Student: The target is a thioesterase from Thalassospira, with this sequence: MAVFTYQQKVLFQHCDPAGIVFYPRYFEMVNATVEEWFDAVIGCGFPTMHGPMQAAVPTAGLTIAFTAPSMLGDQLEFRLEPMRIGRSSLELEIAAFAGDEQRLKTTVTLVFTKKGAGKSVAWPDDLRAKIEKEINQVVENNA

The starting binder is: GTYFIYGNEIKAKTKSEEKPDGKIEHTITLLVIFLENPSDEREQYQAIIRVIELASKELRPLR

Predicted complex (target, then binder):
Amino acid sequence: MAVFTYQQKVLFQHCDPAGIVFYPRYFEMVNATVEEWFDAVIGCGFPTMHGPMQAAVPTAGLTIAFTAPSMLGDQLEFRLEPMRIGRSSLELEIAAFAGDEQRLKTTVTLVFTKKGAGKSVAWPDDLRAKIEKEINQVVENNA
Amino acid sequence: GTYFIYGNEIKAKTKSEEKPDGKIEHTITLLVIFLENPSDEREQYQAIIRVIELASKELRPLR
Repeated sequence: MAVFTYQQKVLFQHCDPAGIVFYPRYFEMVNATVEEWFDAVIGCGFPTMHGPMQAAVPTAGLTIAFTAPSMLGDQLEFRLEPMRIGRSSLELEIAAFAGDEQRLKTTVTLVFTKKGAGKSVAWPDDLRAKIEKEINQVVENNA
Repeated sequence: GTYFIYGNEIKAKTKSEEKPDGKIEHTITLLVIFLENPSDEREQYQAIIRVIELASKELRPLR
């Protein structure tokens, strides 16, 4: 039922001299959200993926909308929903909120890769099944 | 704009839109094309960071 969330307090290091979050820092927070989702929800965190699997999920596409500025000290809640999985691709929607105000919304497309393959490759069956289960949960929750 | 960084071709598009409440929404859209071997995801991550930084400078007056 609950959407996966990742908490990030806006720290001094995230901000420009006016105390407003610098846009590249948001992408770092988005990436942290994705990484934690793989670990906590899919059960395949980046240490396992990059280590014994010799695999990765690089970004192939990104649309990021900055809807309102965030300030030093803000508490951000990043909410992630997996939307669609292809042979080698995964589309995620992620939005960041401070309380009820949306600060950012992004659609991220990842592709599954293996070291030495030279191109993206199909998701292993077990990973695909776990991700599909989560996508089906999102569909059921939004129905 | 198109950027070539660390073996990636990144096509970037920006948009700024004033919303009814007077706030400005900025959008950056990236398409990442792996030129040869996407085996070093750390370099791609840094390339995307750099492109977001560069694209955001085009938006700074609208903040």

Every structure and outcome here comes from computed predictions, and none from measurement.

What happens with I52Y? The binder's I52 sits in the helix, against target Y23, P24 and F27.

Tutor: The modelled interaction gets much weaker. Tyrosine keeps those neighbours and also reaches target I64 and F66, while binder I49 loses target P24. The ring is probably too large for a spot that suits isoleucine. The starting design remains the parent sequence, which changes only when a mutant improves on it.

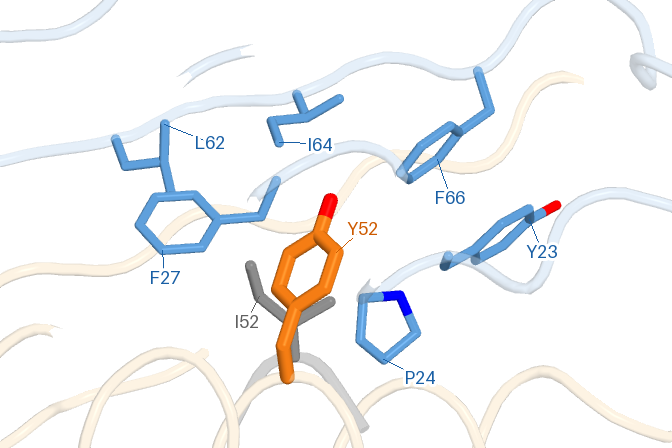
I52Y is shown near target Y23, P24, F27, I64 and F66, with the old side chain gray, the new one orange and target residues blue. The close-ups each come from a single predicted structure, whose polar contacts are dashed; a bond that most other predictions lack is treated as absent in the text.

Student: What about R60E, in a binder loop where the arginine has no lasting contact with the target?

Tutor: Predicted binding is essentially unchanged. Glutamate finds no steady partner either, which may be why reversing the charge matters so little.

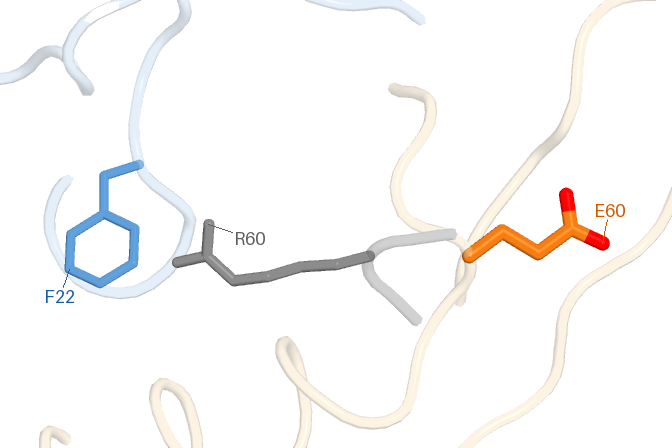
R60E is shown with target F22.

Student: Binder I48, in the helix, rests on target F27 and T59. How does I48W fare?

Tutor: It is a poorer predicted binder. Tryptophan spreads onto target A60, G61 and L62 and hydrogen-bonds to the T59 backbone. However, binder Q44 loses its own bond to that backbone, and binder F34 leaves target P58. The bulky ring seems to gain contacts at its neighbours' expense.

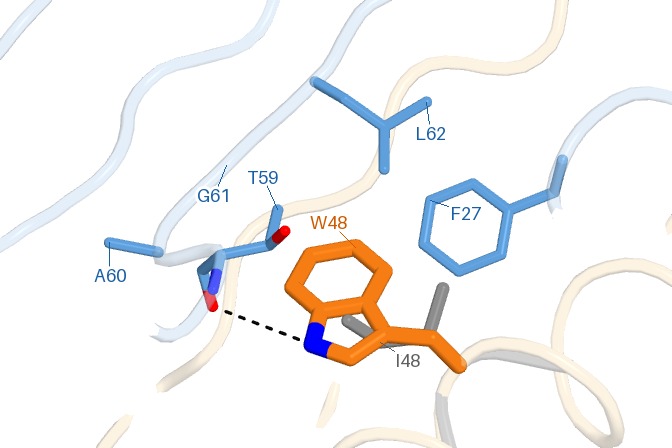
I48W is shown beside target F27 and T59 through L62.

Student: The next mutant pairs I24V with L59K. Binder I24, on a strand, grazes target F66 and T67, and binder L59, in a loop, leans on target Y23.

Tutor: The modelled interaction gets weaker. The valine still grazes F66, but the lysine has no stable contact. Losing the hydrophobic contact with Y23 is a plausible cause, though the swaps are not separated.

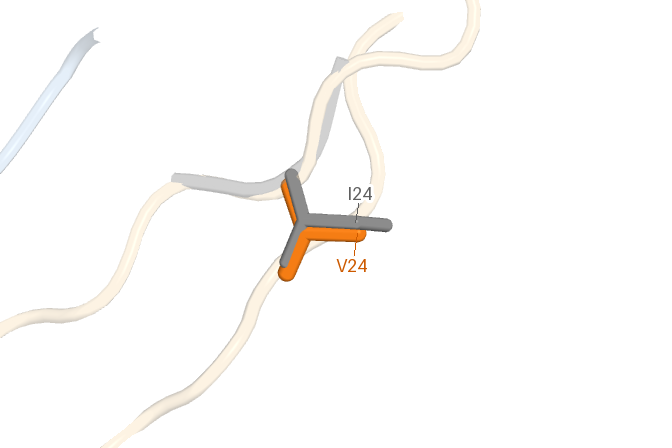
I24V is shown, with no target residue near enough to draw.

Student: And T29D? This binder strand threonine only brushes target L62 and T63.

Tutor: The prediction stays about level. Aspartate lies against target T63 and hydrogen-bonds to it, but that bond may only repay the cost of taking a charged group away from water.

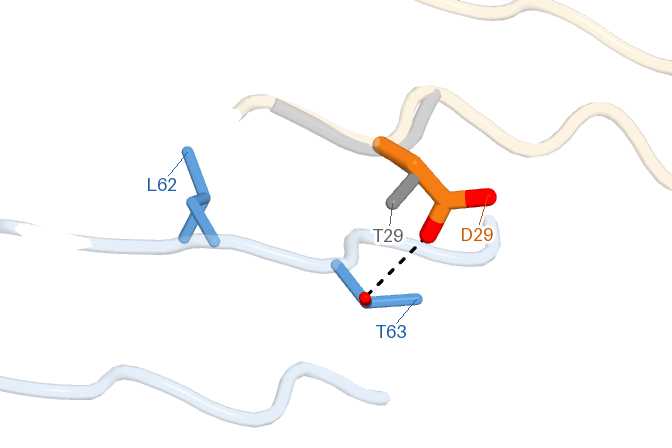
T29D is shown with target L62 and T63.

Student: What about H26N with I28Y? Binder H26 touches target Y23 and pairs with the F66 backbone, while binder I28 touches target F66 and pairs with the I64 backbone.

Tutor: That mutant is a far poorer predicted binder. Both backbone bonds survive, but the asparagine is off Y23 and the new tyrosine lies against both Y23 and F66. An aromatic ring may crowd this spot, although the pair alone cannot assign blame.

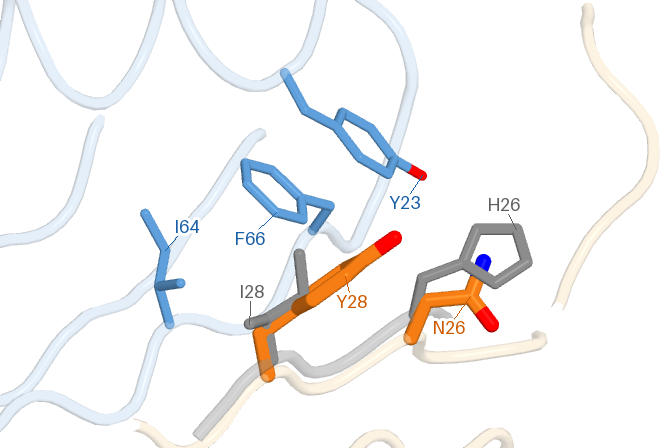
I28Y and H26N are shown with target Y23, I64 and F66.

Student: Next come E25L and L59W. Binder E25 lies on the strand against target A65 and T67, and binder L59 meets target Y23.

Tutor: The modelled interaction hardly changes. The leucine keeps only T67, while the tryptophan holds Y23 and adds target F66. Either both swaps are tolerated or their effects cancel.

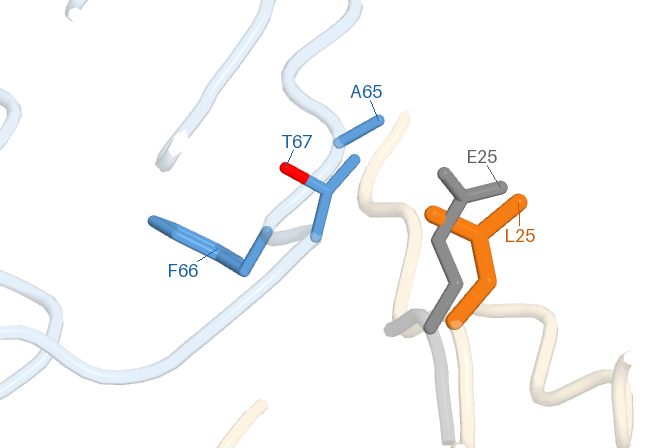
E25L is shown with target A65, F66 and T67.

Student: What does I48V do, shortening the binder side chain that meets target F27 and T59?

Tutor: It makes little difference to predicted binding. Valine gives up T59 but keeps F27. Given the tryptophan result, this position appears to accept trimming more readily than added bulk.

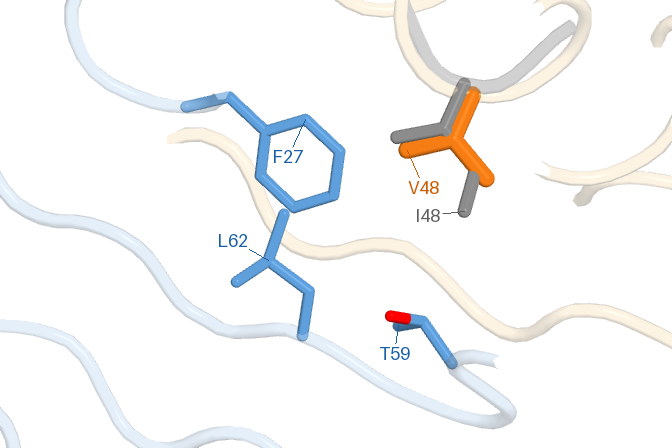
I48V is shown with target F27, T59 and L62.

Student: And H26K, replacing the binder histidine that lies on target Y23?

Tutor: It is about as good a predicted binder as the parent sequence. Lysine retains the backbone bond to target F66 and lets go of Y23, suggesting that the histidine's contact contributes little.

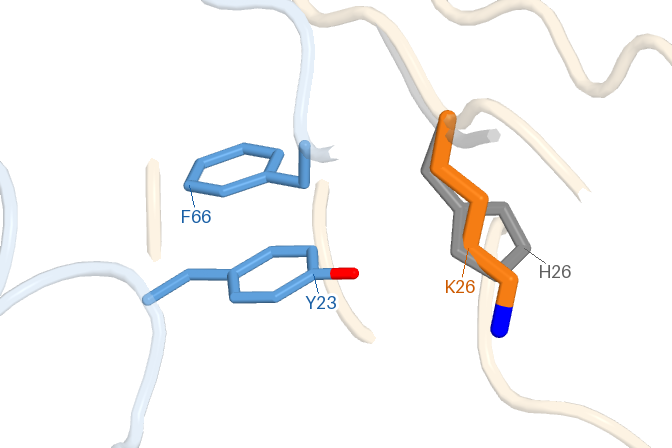
H26K is shown with target Y23 and F66.

Student: How about L30Y with Q44E? Binder L30 meets target L62 through both its side chain and a backbone hydrogen bond. Binder Q44, in the helix, bonds to the backbone of target T59.

Tutor: The modelled interaction gets far weaker. Those contacts all persist, and the glutamate adds target P58, so the contacts do not explain the drop. An oversized ring or a partly buried charge could be responsible.

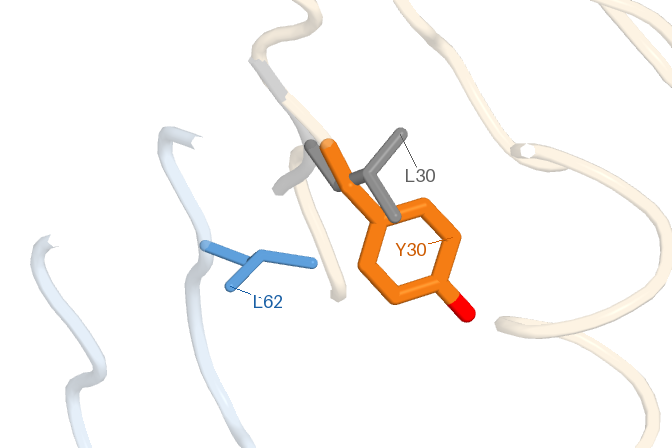
L30Y is shown with target L62.

Student: What about I28S, at the binder position that rests on target F66 and pairs with I64?

Tutor: It is a much poorer predicted binder, and it cannot be placed reliably on the target. Serine removes most of the hydrophobic side chain, which probably helps seat the strand. Together with the tyrosine mutant, this hints that both size and nonpolar character matter.

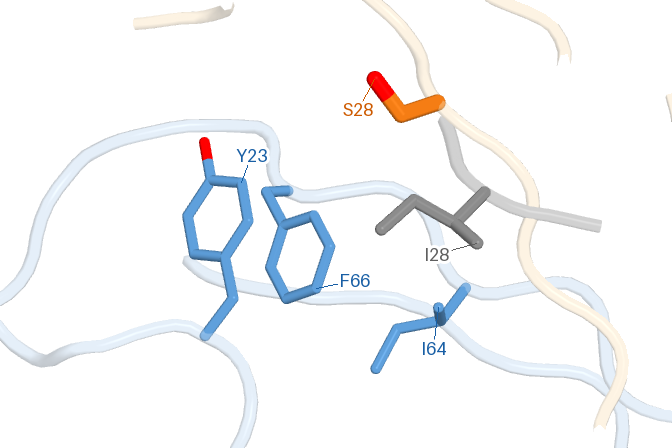
I28S is laid onto the parent's pose, with target Y23, I64 and F66.

Student: Next are I24T and F34I, both on the binder strand. I24 skims target F66 and T67, and F34 sits against target P58 and V111.

Tutor: Predicted binding holds roughly steady. The threonine skims the same residues, and the isoleucine makes only glancing contact with target P58, T59, A60 and V111. An aromatic ring at binder position 34 seems dispensable.

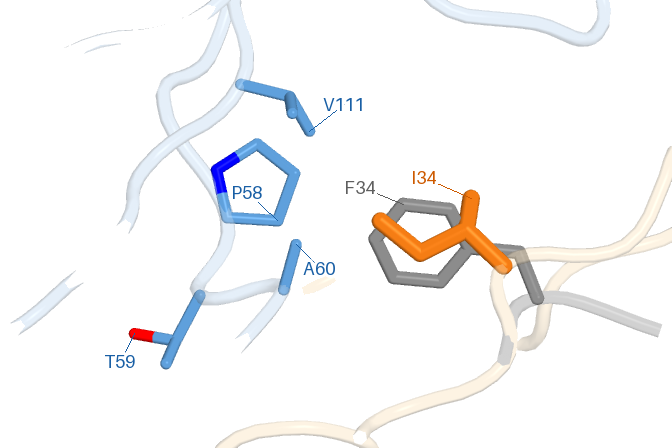
F34I is shown with target P58, T59, A60 and V111.

Student: And T29E with E41Q? Binder T29 brushes target L62 and T63, while binder E41, in the helix, lies against target H50 and A56.

Tutor: The modelled interaction is about the same. The new glutamate stays marginal. The glutamine adds contact with target V57 and P58, and hydrogen-bonds to H50 and the V57 backbone. The contacts do not reveal why this brings no gain.

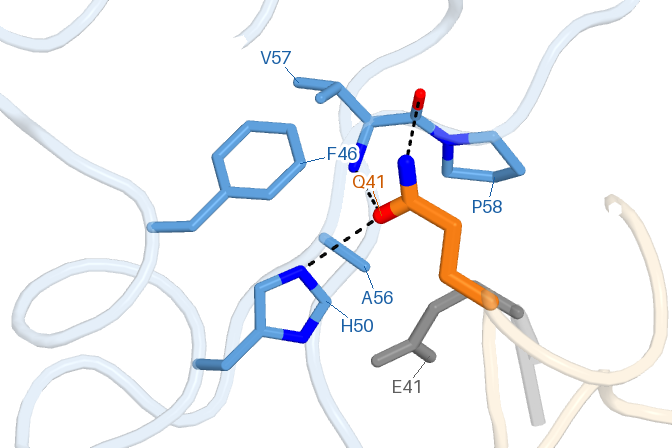
E41Q is shown with target F46, H50, A56, V57 and P58.

Student: What about H26N alone? The binder histidine touches target Y23 and pairs with the F66 backbone.

Tutor: The modelled interaction gets stronger, and this mutant becomes the parent sequence. Asparagine keeps the backbone pairing, nestles against both rings and hydrogen-bonds to Y23. Binder L62 also settles onto target F66, A68 and P69, although binder K23 loses its salt bridge to target E101. The short amide probably suits the space beside the tyrosine. This also points to I28Y as the trouble in the earlier pair.

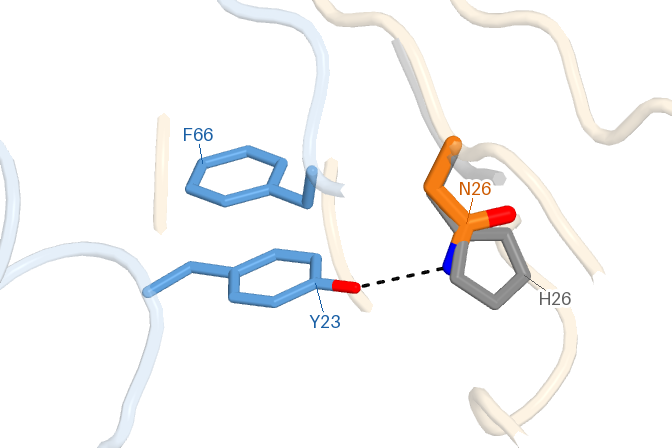
H26N is shown with target Y23 and F66.

Student: On that parent sequence, how does I52H do, at the binder position facing target Y23, P24 and F27?

Tutor: A far poorer predicted binder results, with no dependable bound arrangement. Histidine, like tyrosine, brings a flat ring with polar atoms to a patch that apparently prefers a compact aliphatic group.

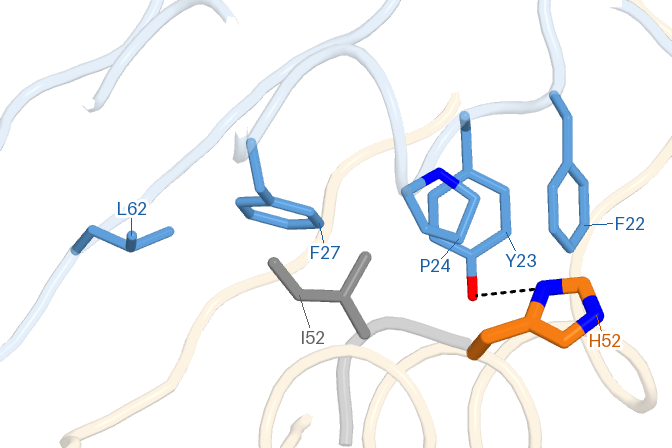
I52H is shown with target F22, Y23, P24, F27 and L62.

Student: Next is N37D with Y45N. Binder N37 is in a loop with no steady partner, and binder Y45, in the helix, rests on target F27 and N31.

Tutor: This is a better predicted binder, so both swaps join the parent sequence. The aspartate hydrogen-bonds to the backbone of target G116, and binder P38 meets target P58. The new asparagine only grazes F27 and N31. Anchoring the loop may help, as may removing a bulky ring, but neither swap is tested alone.

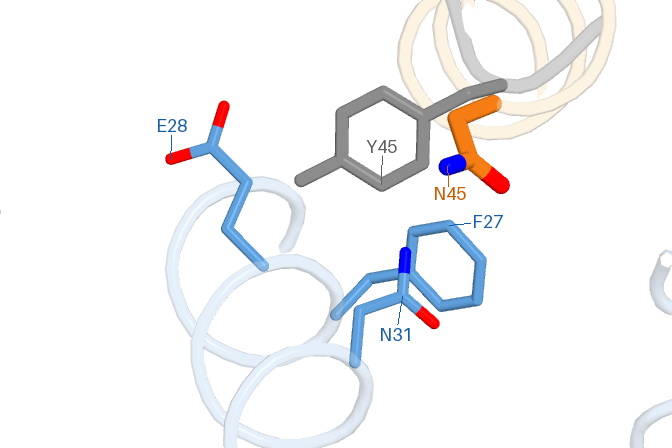
Y45N is shown with target F27, E28 and N31.

Student: What about E43K? That glutamate in the binder helix has no consistent target contact.

Tutor: The modelled interaction gets stronger, and the swap is carried forward. Lysine has no consistent contact either, so the effect looks indirect. Binder D37 gains a bond to the target G118 backbone and binder E41 reaches target F46, while other contacts go, including binder Q44's bond to target T59. A changed charge balance might contribute, but the cause is unclear.

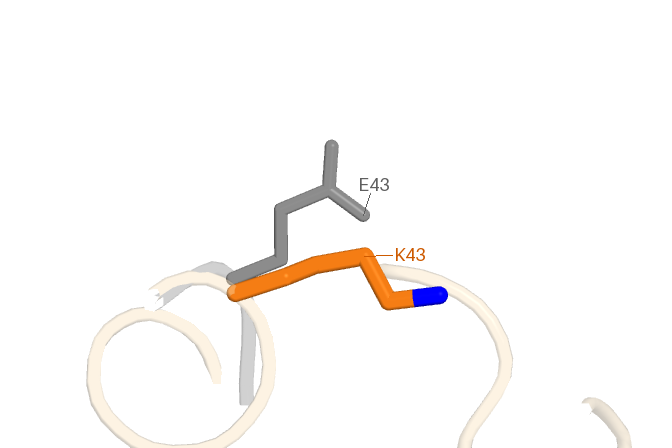
E43K is shown, with no target residue close enough to appear.

Student: And T29E with S39D? Binder T29 lightly touches target L62 and T63. Binder S39, in the loop, hydrogen-bonds to target T113 and the K114 backbone, and lies against K115.

Tutor: The mutant is a poorer predicted binder. The new aspartate keeps K115 but trades the serine's bonds for one to the target G116 backbone, and binder D37 loses its hold on G116 and G118. The glutamate remains marginal. Nearby aspartates may be competing for the same target loop, though S39D is not isolated.

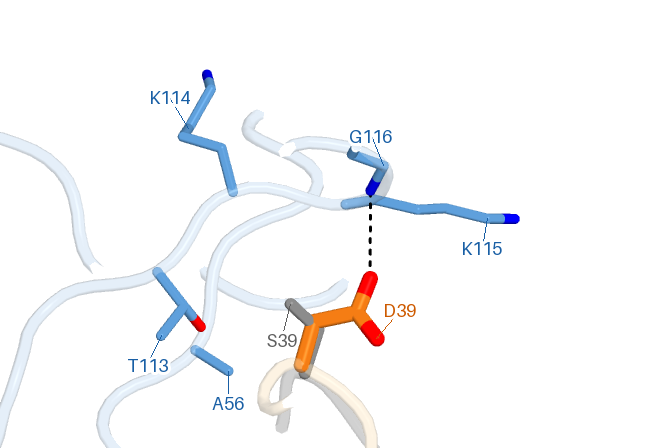
S39D is shown with target A56 and T113 through G116.

Student: What about I28Q with L62K? Binder I28 touches target F66 and pairs with I64, and the binder's L62 covers target F66, A68 and P69.

Tutor: The modelled interaction gets much weaker, and no trustworthy pose emerges. Both swaps put polar groups where hydrophobic ones met F66. The serine result makes I28Q a likely contributor, while the share due to L62K is unknown.

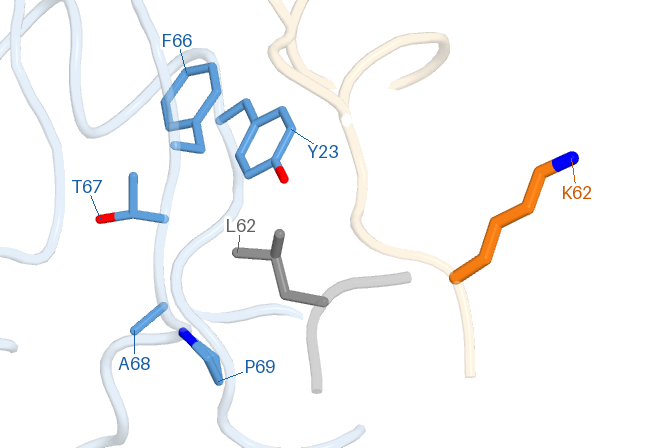
L62K is laid onto the parent's pose, with target Y23 and F66 through P69.

Student: Which design comes out best overall?

Tutor: The one carrying H26N, N37D, E43K and Y45N. It is a far better predicted binder than the start, with a confidently modelled interface. Its sequence is: GTYFIYGNEIKAKTKSEEKPDGKIENTITLLVIFLEDPSDERKQNQAIIRVIELASKELRPLR

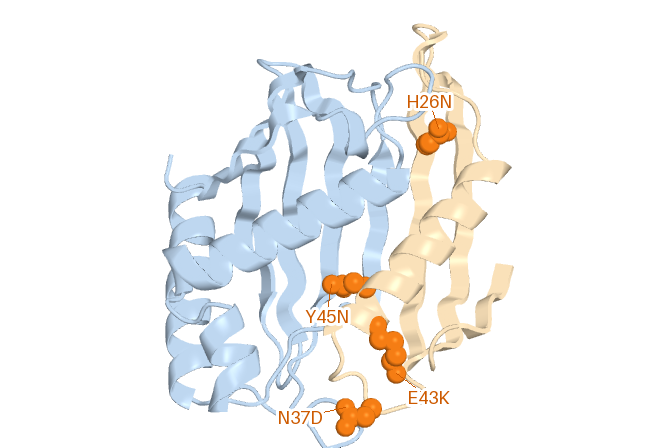
The final complex is shown with the target pale blue, the binder pale orange and side chains that differ from the start as orange spheres.

Student: So what does this target want from a binder?

Tutor: The predictions favor a strand that pairs with the target's own, with binder positions 26, 28, 30 and 32 bonding to the backbones of target F66, I64, L62 and A60. Along it, they prefer asparagine at 26, where it can bond to target Y23, and isoleucine at 28. Leucine is the safer choice at 30.

Over target Y23, P24 and F27, they favor compact aliphatic side chains on the binder helix: isoleucine at 52, and isoleucine or valine at 48. Hydrophobic residues at binder 59 and 62 also look worth keeping, though that evidence comes from paired swaps. For the target loop from T113 to G118, the best model uses binder D37 and S39 as hydrogen-bond partners, with K43 and N45 in the adjoining helix.

They disfavor rings at binder 28, 48 and 52, polar replacements at 28 and 52, and probably an aspartate at 39 alongside D37. Binder positions 29, 34 and 60 appear more forgiving. Extra contacts alone are a poor guide, since several mutants gain them with no improvement in predicted binding.